Interviewer: What is the target?

Designer: An S1 RNA-binding domain-containing protein from Vibrio alginolyticus, possibly just one domain of it. The binder is a nanobody. All the structures and binding effects we discuss are computed, not measured.

Interviewer: The target sequence is: LKCHYMKPFIGQHFIGTASGFTHFGAFVELEENRIEGLIPLSSFQNGEFEFDAVKQKISSQSTTFTLGTKVHVLVKNVDSKQRKIMFNLKDAEHTVG

The starting nanobody, numbered sequentially along its chain, is: QVKLEESGGGLVQAGGSLRLSCAASGSTSIIGAIGWFRQAPGKEREFVADILTSDDKTYYADSVKGRFTIYRDNYKNTVYLQMNSLKPEDTAVYYCNAKPLYSKNGYWGQGTQVTVSS

Modelled complex:
Amino acid sequence: LKCHYMKPFIGQHFIGTASGFTHFGAFVELEENRIEGLIPLSSFQNGEFEFDAVKQKISSQSTTFTLGTKVHVLVKNVDSKQRKIMFNLKDAEHTVG
Amino acid sequence: QVKLEESGGGLVQAGGSLRLSCAASGSTSIIGAIGWFRQAPGKEREFVADILTSDDKTYYADSVKGRFTIYRDNYKNTVYLQMNSLKPEDTAVYYCNAKPLYSKNGYWGQGTQVTVSS
């Protein structure tokens, strides 16, 4: 399974692309292998960001993340039984509006 | 493998109330949020409300705040949308939507019609 493949890489960094947004976090697809995981809401400093699930964006007063935004993520956890991969957000590129 | 079944739609006079239900079955432990979208004829589907499965935190579209309430039952398999003070503008097909933790691709119900007459 694609999820199991990522277990050896826990703690390593990858470049990904934001592929979806929810009120519990953002999905990211890794550029290297197309594996998808979740950046949880807590990684976005919860008190400063608002999710817009309809328009598929996360925004603060100074920053907007949209579909296609490149992000640098850390592989935090892999649960192969439930096919869940969790990332931490390390850095992100702003989209040009 | 999540299946969603909506119920509770119908015809109601302006100012009235309806309660929609969304029963989820299958692999429900993987769901991160369950909520509602609606679509009126000729318009884009729009977000109405959702509830997070981790802590029951709720979110509402501005057009329904104060009138609609989303909640789950004690067994967490059914999500309700209580709709009060209904307006003709609330007329739409209401769709249940479940978002899993592992993928951006969610699950949708078949829709239930809500019609609010003036």

Where does it sit?

Designer: Across strands bearing the target's Ser19, Thr22, Phe27, Glu36 and Lys84, and a loop bearing His23 and Phe24. Each step mutates the best nanobody so far, which we call the template.

Interviewer: First comes glutamine in place of Lys104, in CDR3. The lysine rests against the target's Ser19, Phe27 and Glu36, with a backbone hydrogen bond to Glu36. Which binds more tightly, variant or template?

Designer: The template, by prediction. The variant has no reliable pose. Losing a positive charge beside Glu36 may be costly in this setting.

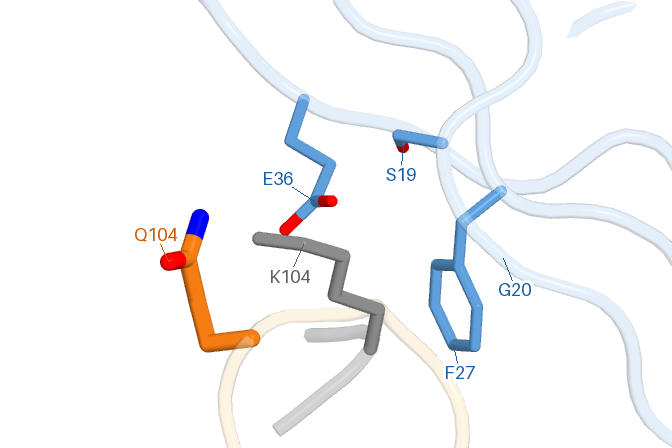
Glutamine in place of Lys104, overlaid on the earlier pose near Ser19, Phe27 and Glu36, with the old side chain gray, the new one orange and target residues blue. Each close-up shows one of several predicted models, with close polar atoms joined by dashes; only those that persist from model to model count as bonds in the text.

Interviewer: Next is asparagine in place of Gly32, a CDR1 residue that grazes the target's Phe24. How would you classify it?

Designer: As reducing predicted affinity. No convincing complex emerges. Perhaps the loop needs glycine's flexibility or has no room for a side chain.

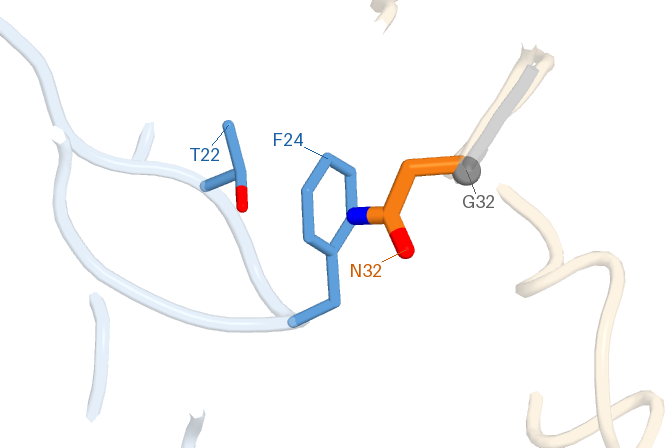
Asparagine in place of Gly32, overlaid on the earlier pose near Thr22 and Phe24.

Interviewer: Take glutamate in place of Leu52, which lies in CDR2 against the target's His23 and Phe24. Stronger binder, weaker binder or no change?

Designer: Weaker, as modelled, with its placement uncertain. A charged group is probably a poor substitute for leucine's greasy surface against those rings.

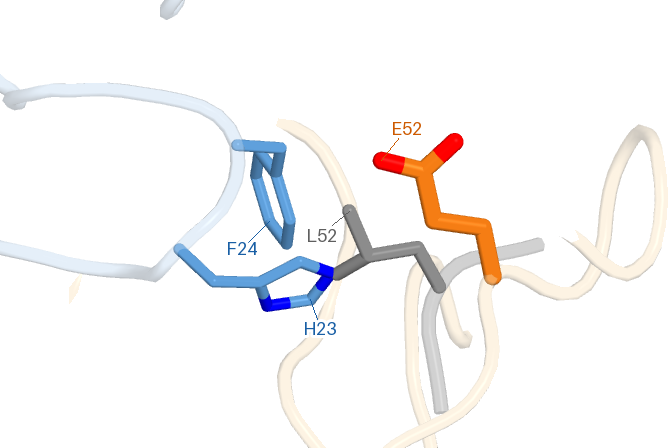
Glutamate in place of Leu52, with the target's His23 and Phe24.

Interviewer: Now glutamine in place of Lys104 together with aspartate in place of Gly106, both in CDR3. The lysine meets the target's Ser19, Phe27 and Glu36, while the glycine has no lasting contact. Does this undermine the template?

Designer: No, it improves predicted binding, and the pair becomes the template. Gln104 hydrogen-bonds to Ser19, including its backbone, and to Glu36, while lying against Phe27. Asp106 makes no stable contact. Since glutamine alone does worse, the aspartate may help indirectly, perhaps by shaping the loop.

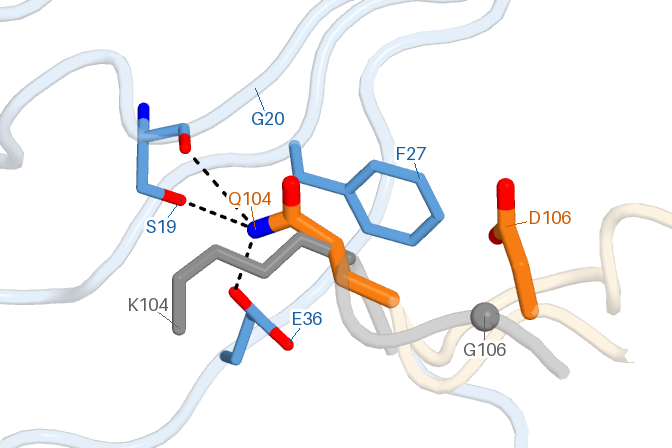
Glutamine in place of Lys104 and aspartate in place of Gly106, with the target's Ser19, Phe27 and Glu36.

Interviewer: Consider valine in place of Ala33, which nestles against the target's Phe24 from CDR1. Which version holds tighter?

Designer: The template is predicted to, by far. The variant finds no dependable pose, suggesting too little space for a branched side chain.

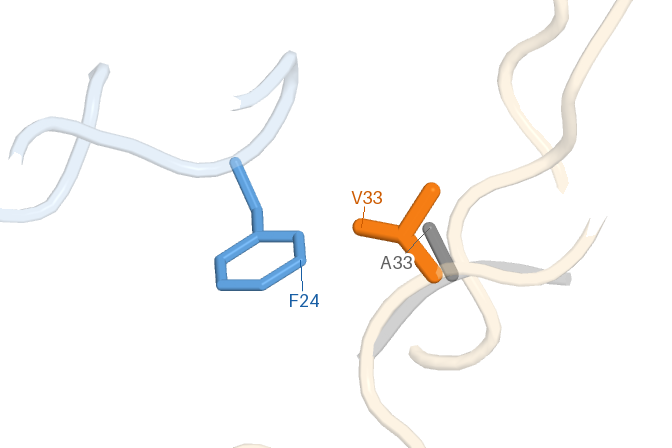
Valine in place of Ala33, overlaid on the earlier pose beside Phe24.

Interviewer: What about histidine in place of Asp50? That CDR2 aspartate touches and hydrogen-bonds to the target's His23. Enhancing, reducing or neutral?

Designer: It reduces computed affinity. The hydrogen bond goes, and the new ring only brushes His23. A compact carboxylate seems the better partner there.

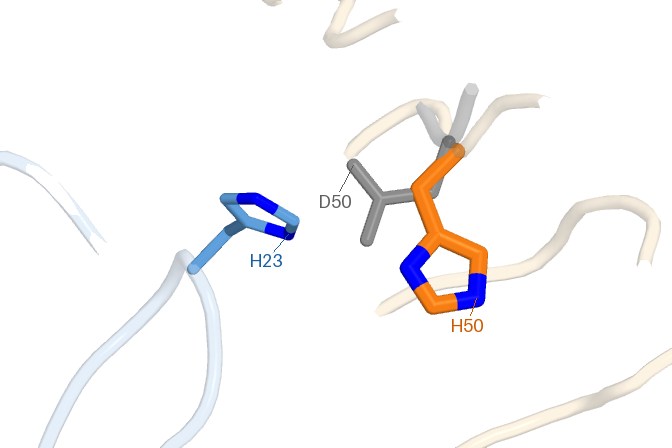
Histidine in place of Asp50, with the target's His23.

Interviewer: Then lysine in place of Gln104, keeping Asp106. The glutamine hydrogen-bonds to the target's Ser19 and Glu36 and touches Phe27. Where does that fall?

Designer: Among the weaker predicted binders. Lysine forms a salt bridge with Glu36 and still touches Ser19 and Phe27, but the hydrogen bonds to Ser19 vanish. With Asp106 present, those seem worth more. So the earlier gain needs both mutations.

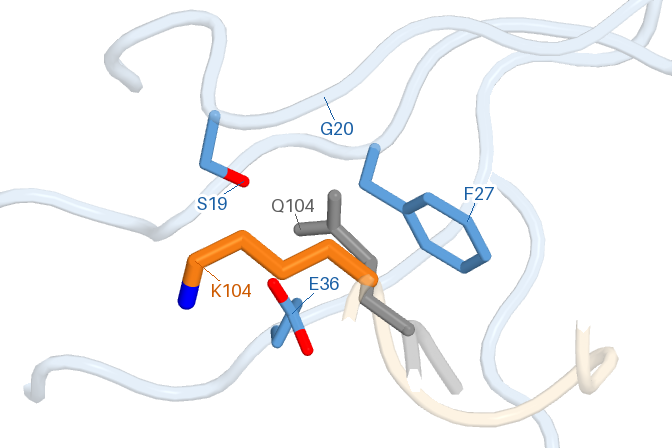
Lysine in place of Gln104, with the target's Ser19, Phe27 and Glu36.

Interviewer: Here is alanine in place of Leu101 with arginine in place of Gln104. The CDR3 leucine leans on the target's Phe24, and the glutamine bonds to Ser19 and Glu36. Does the pair erode what works?

Designer: Yes, severely in the prediction, leaving no trustworthy pose. Alanine may leave a gap and arginine may disrupt the hydrogen bonds, but their effects can't be separated.

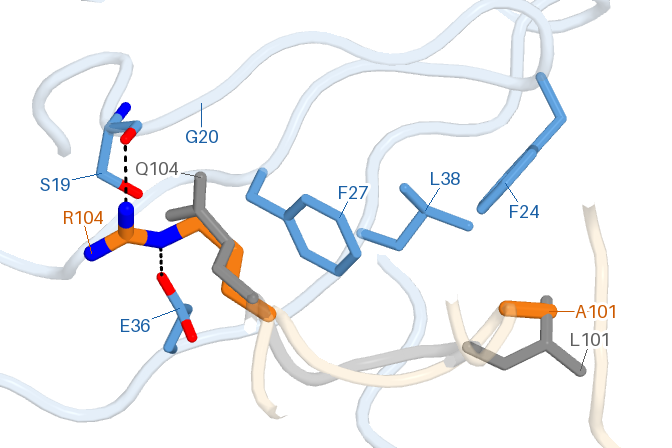
Alanine in place of Leu101 and arginine in place of Gln104, with target residues including Ser19, Phe24 and Glu36.

Interviewer: Suppose we have glutamate in place of Tyr102, a CDR3 residue lying against the target's Leu38, Lys84 and Met86. Which is the tighter binder?

Designer: The template, by a wide computed margin. The variant can't be placed with confidence. Despite the nearby Lys84, a negative charge may sit badly beside the hydrophobic Leu38 and Met86.

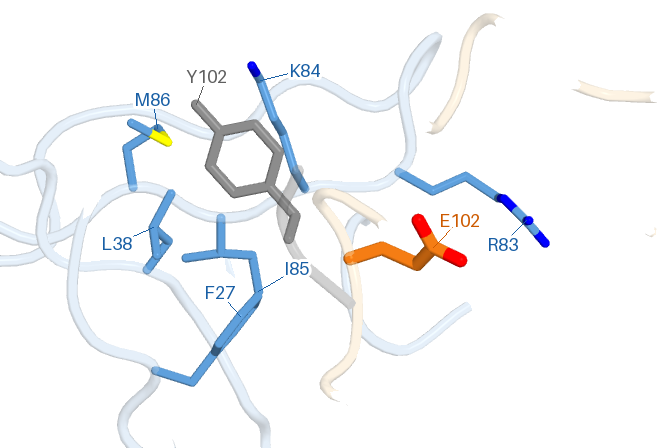
Glutamate in place of Tyr102, with the target's Leu38, Lys84 and Met86.

Interviewer: And asparagine in place of Tyr102, replacing the same ring against Leu38, Lys84 and Met86? How does that classify?

Designer: As enhancing predicted affinity, so it joins the template. Asn102 hydrogen-bonds to the backbone of the target's Gln82 and stays against Lys84. The nanobody's Ile30 now reaches Gln82 too, and its Leu101 meets Lys84. A small, neutral amide may let the loops settle closer.

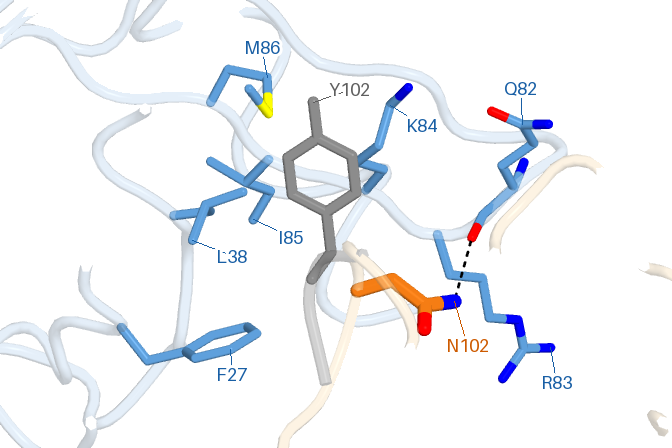
Asparagine in place of Tyr102, with the target's Leu38, Gln82, Lys84 and Met86.

Interviewer: Now phenylalanine in place of Ala33, the methyl group against the target's Phe24. Stronger, weaker or unchanged?

Designer: Much weaker, as predicted, with no credible pose. Aromatic rings can stack, but this one probably has nowhere to fit.

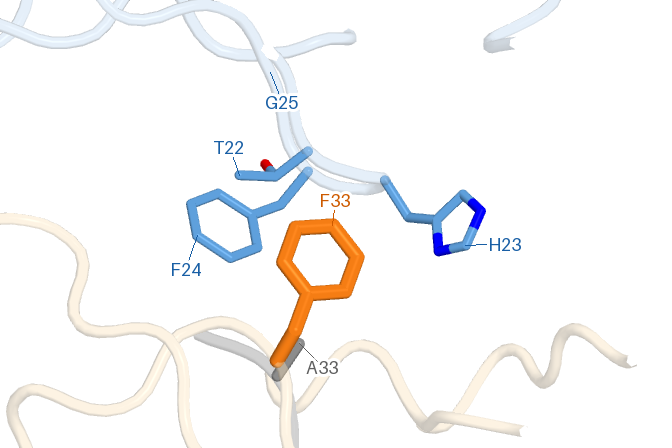
Phenylalanine in place of Ala33, overlaid on the earlier pose near His23 and Phe24.

Interviewer: Take phenylalanine in place of Asn102 with lysine in place of Gln104. The asparagine bonds to the target's Gln82 backbone, the glutamine to Ser19 and Glu36. Does that undercut the template?

Designer: Yes, predicted binding falls sharply and the pose is unresolved. Phenylalanine's side chain can't make that hydrogen bond, and lysine may lose those to Ser19, so both could contribute.

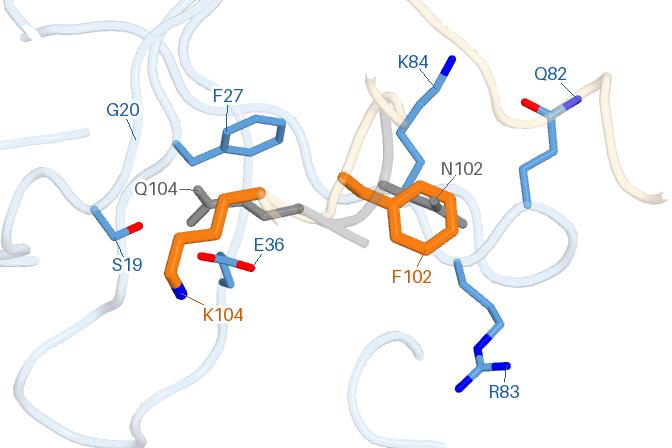
Phenylalanine in place of Asn102 and lysine in place of Gln104, with target residues including Ser19, Glu36 and Gln82.

Interviewer: What about just lysine in place of Gln104, the partner of Ser19 and Glu36, now that Asn102 is present? Which binds better?

Designer: The template, as modelled. Lysine makes a salt bridge and a backbone hydrogen bond with Glu36, yet again merely touches Ser19. The drop is smaller than in the previous step, suggesting that Phe102 adds its own cost.

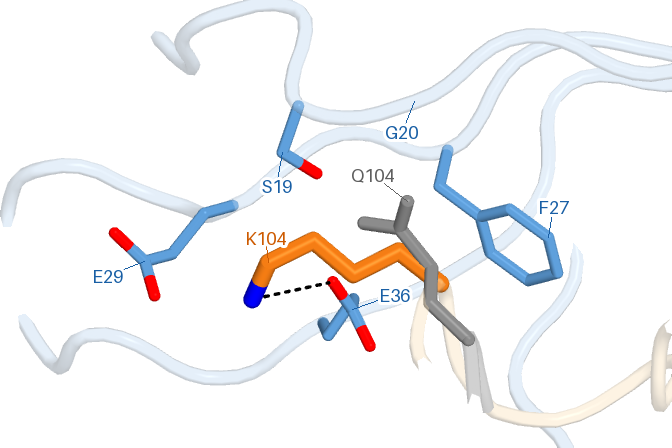
Lysine in place of Gln104, with the target's Ser19, Phe27 and Glu36.

Interviewer: Next, lysine in place of Ile30, which touches the target's Gln82 from CDR1. What does it do to affinity?

Designer: It lowers it, in the prediction. Lysine still touches Gln82, so the contacts don't explain the loss. Repulsion from the target's nearby Lys81 is one possibility.

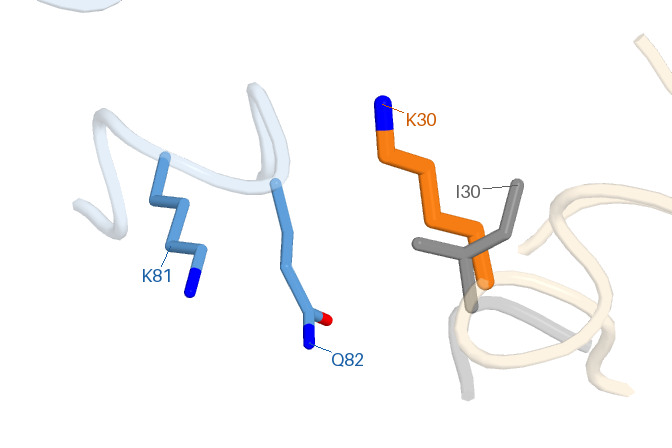
Lysine in place of Ile30, with the target's Lys81 and Gln82.

Interviewer: Then serine in place of Ala33, beside the target's Phe24, plus lysine in place of Gln104, which bonds to Ser19 and Glu36. How do you sort that?

Designer: Essentially no predicted change, and the template stays. Serine keeps the Phe24 contact. Lysine touches Ser19, Phe27 and Glu36, with a backbone hydrogen bond to Glu36. Because lysine alone does worse, serine may compensate, though the contacts don't show how.

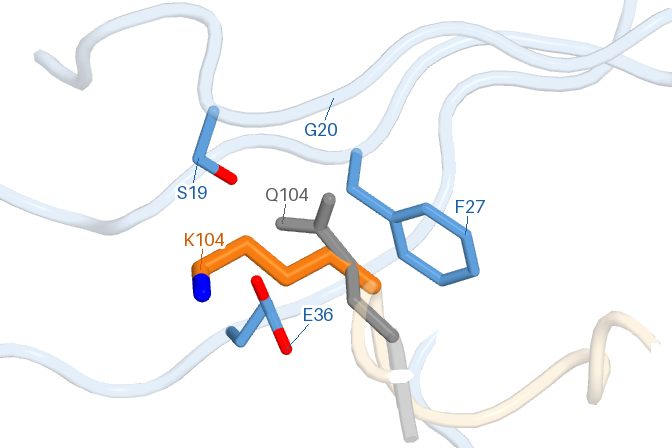
Lysine in place of Gln104, with the target's Ser19, Phe27 and Glu36.

Interviewer: Consider phenylalanine in place of Leu101, which rests on the target's Phe24 and Lys84. Does it undermine the fit?

Designer: Yes, the computed loss is large. The ring keeps those contacts and also reaches Gln82, so lost contact isn't the explanation. Its rigid bulk may strain the surrounding interface.

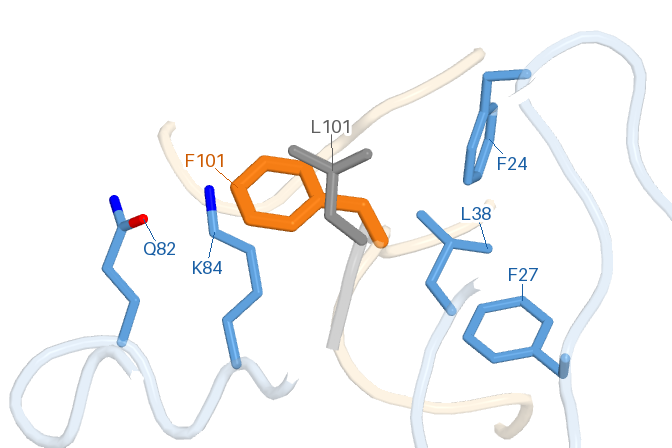
Phenylalanine in place of Leu101, with the target's Phe24, Gln82 and Lys84.

Interviewer: Now leucine in place of Ala33, again facing the target's Phe24. Variant or template?

Designer: The template is expected to bind far more tightly. Like valine and phenylalanine, leucine yields no reliable pose, which points to a size limit.

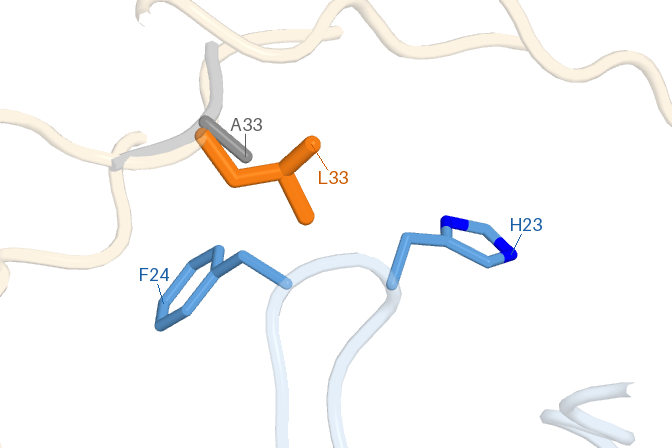
Leucine in place of Ala33, overlaid on the earlier pose near His23 and Phe24.

Interviewer: How would you class glutamate in place of Tyr59, the CDR2 residue lying against the target's His23?

Designer: As greatly reducing predicted affinity, with no clear pose. His23 probably benefits from the broad aromatic surface, and another acid near the nanobody's Asp50 may be unfavorable.

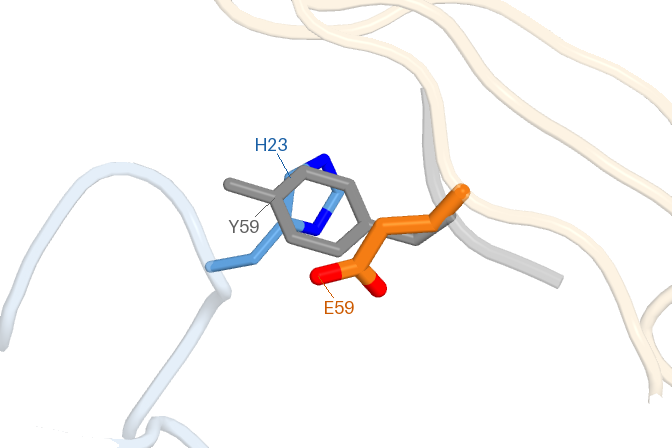
Glutamate in place of Tyr59, with the target's His23.

Interviewer: And glutamate in place of Leu101, which contacts the target's Phe24 and Lys84? Stronger, weaker or the same?

Designer: Stronger, by prediction, and it enters the template. Glu101 forms a salt bridge with Lys84, keeps the Phe24 contact and reaches Leu38. Its slim stem probably preserves packing while its tip supplies the complementary charge.

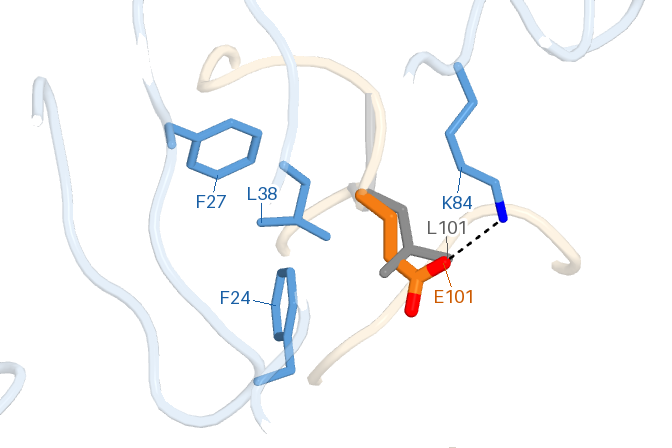
Glutamate in place of Leu101, with the target's Phe24, Leu38 and Lys84.

Interviewer: Which design is best overall?

Designer: That one, carrying Glu101, Asn102, Gln104 and Asp106, all in CDR3. It is predicted to bind far better than the start, though the modelled interface is only moderately certain. Its sequence is: QVKLEESGGGLVQAGGSLRLSCAASGSTSIIGAIGWFRQAPGKEREFVADILTSDDKTYYADSVKGRFTIYRDNYKNTVYLQMNSLKPEDTAVYYCNAKPENSQNDYWGQGTQVTVSS

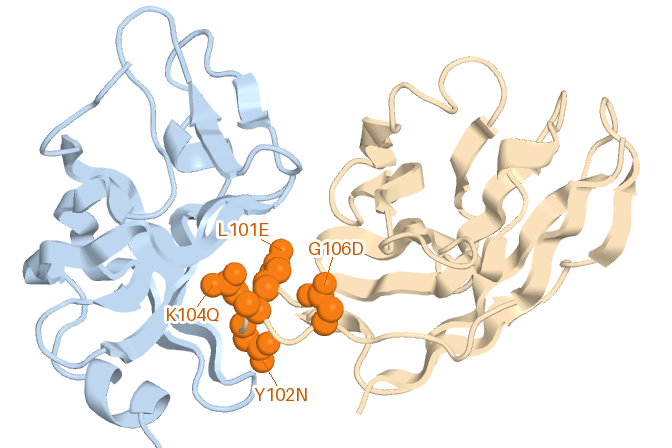
The final complex, with the target pale blue, the nanobody pale orange and side chains that differ from the start as orange spheres.

Interviewer: So what does this target want from a binder?

Designer: The predictions favor a snug cradle for its His23 and Phe24. On the nanobody, that means hydrophobic Leu52, aromatic Tyr59, hydrogen-bonding Asp50, glycine at 32 and a small residue at 33. Phe47 in the framework and Lys99 in CDR3 also touch that loop, though neither is varied.

Elsewhere they favor well-placed polar groups in CDR3: glutamate at 101 for the target's Lys84, asparagine at 102 for its Gln82 backbone, and glutamine at 104 for its Ser19 and Glu36, provided Asp106 comes with it.

They argue against bulk at 33, phenylalanine at 101, histidine at 50, lysine at 30, and glutamate at 52, 59 or 102. Charge appears to need precise placement, since glutamate is predicted to help at 101 and to hurt badly just one residue along.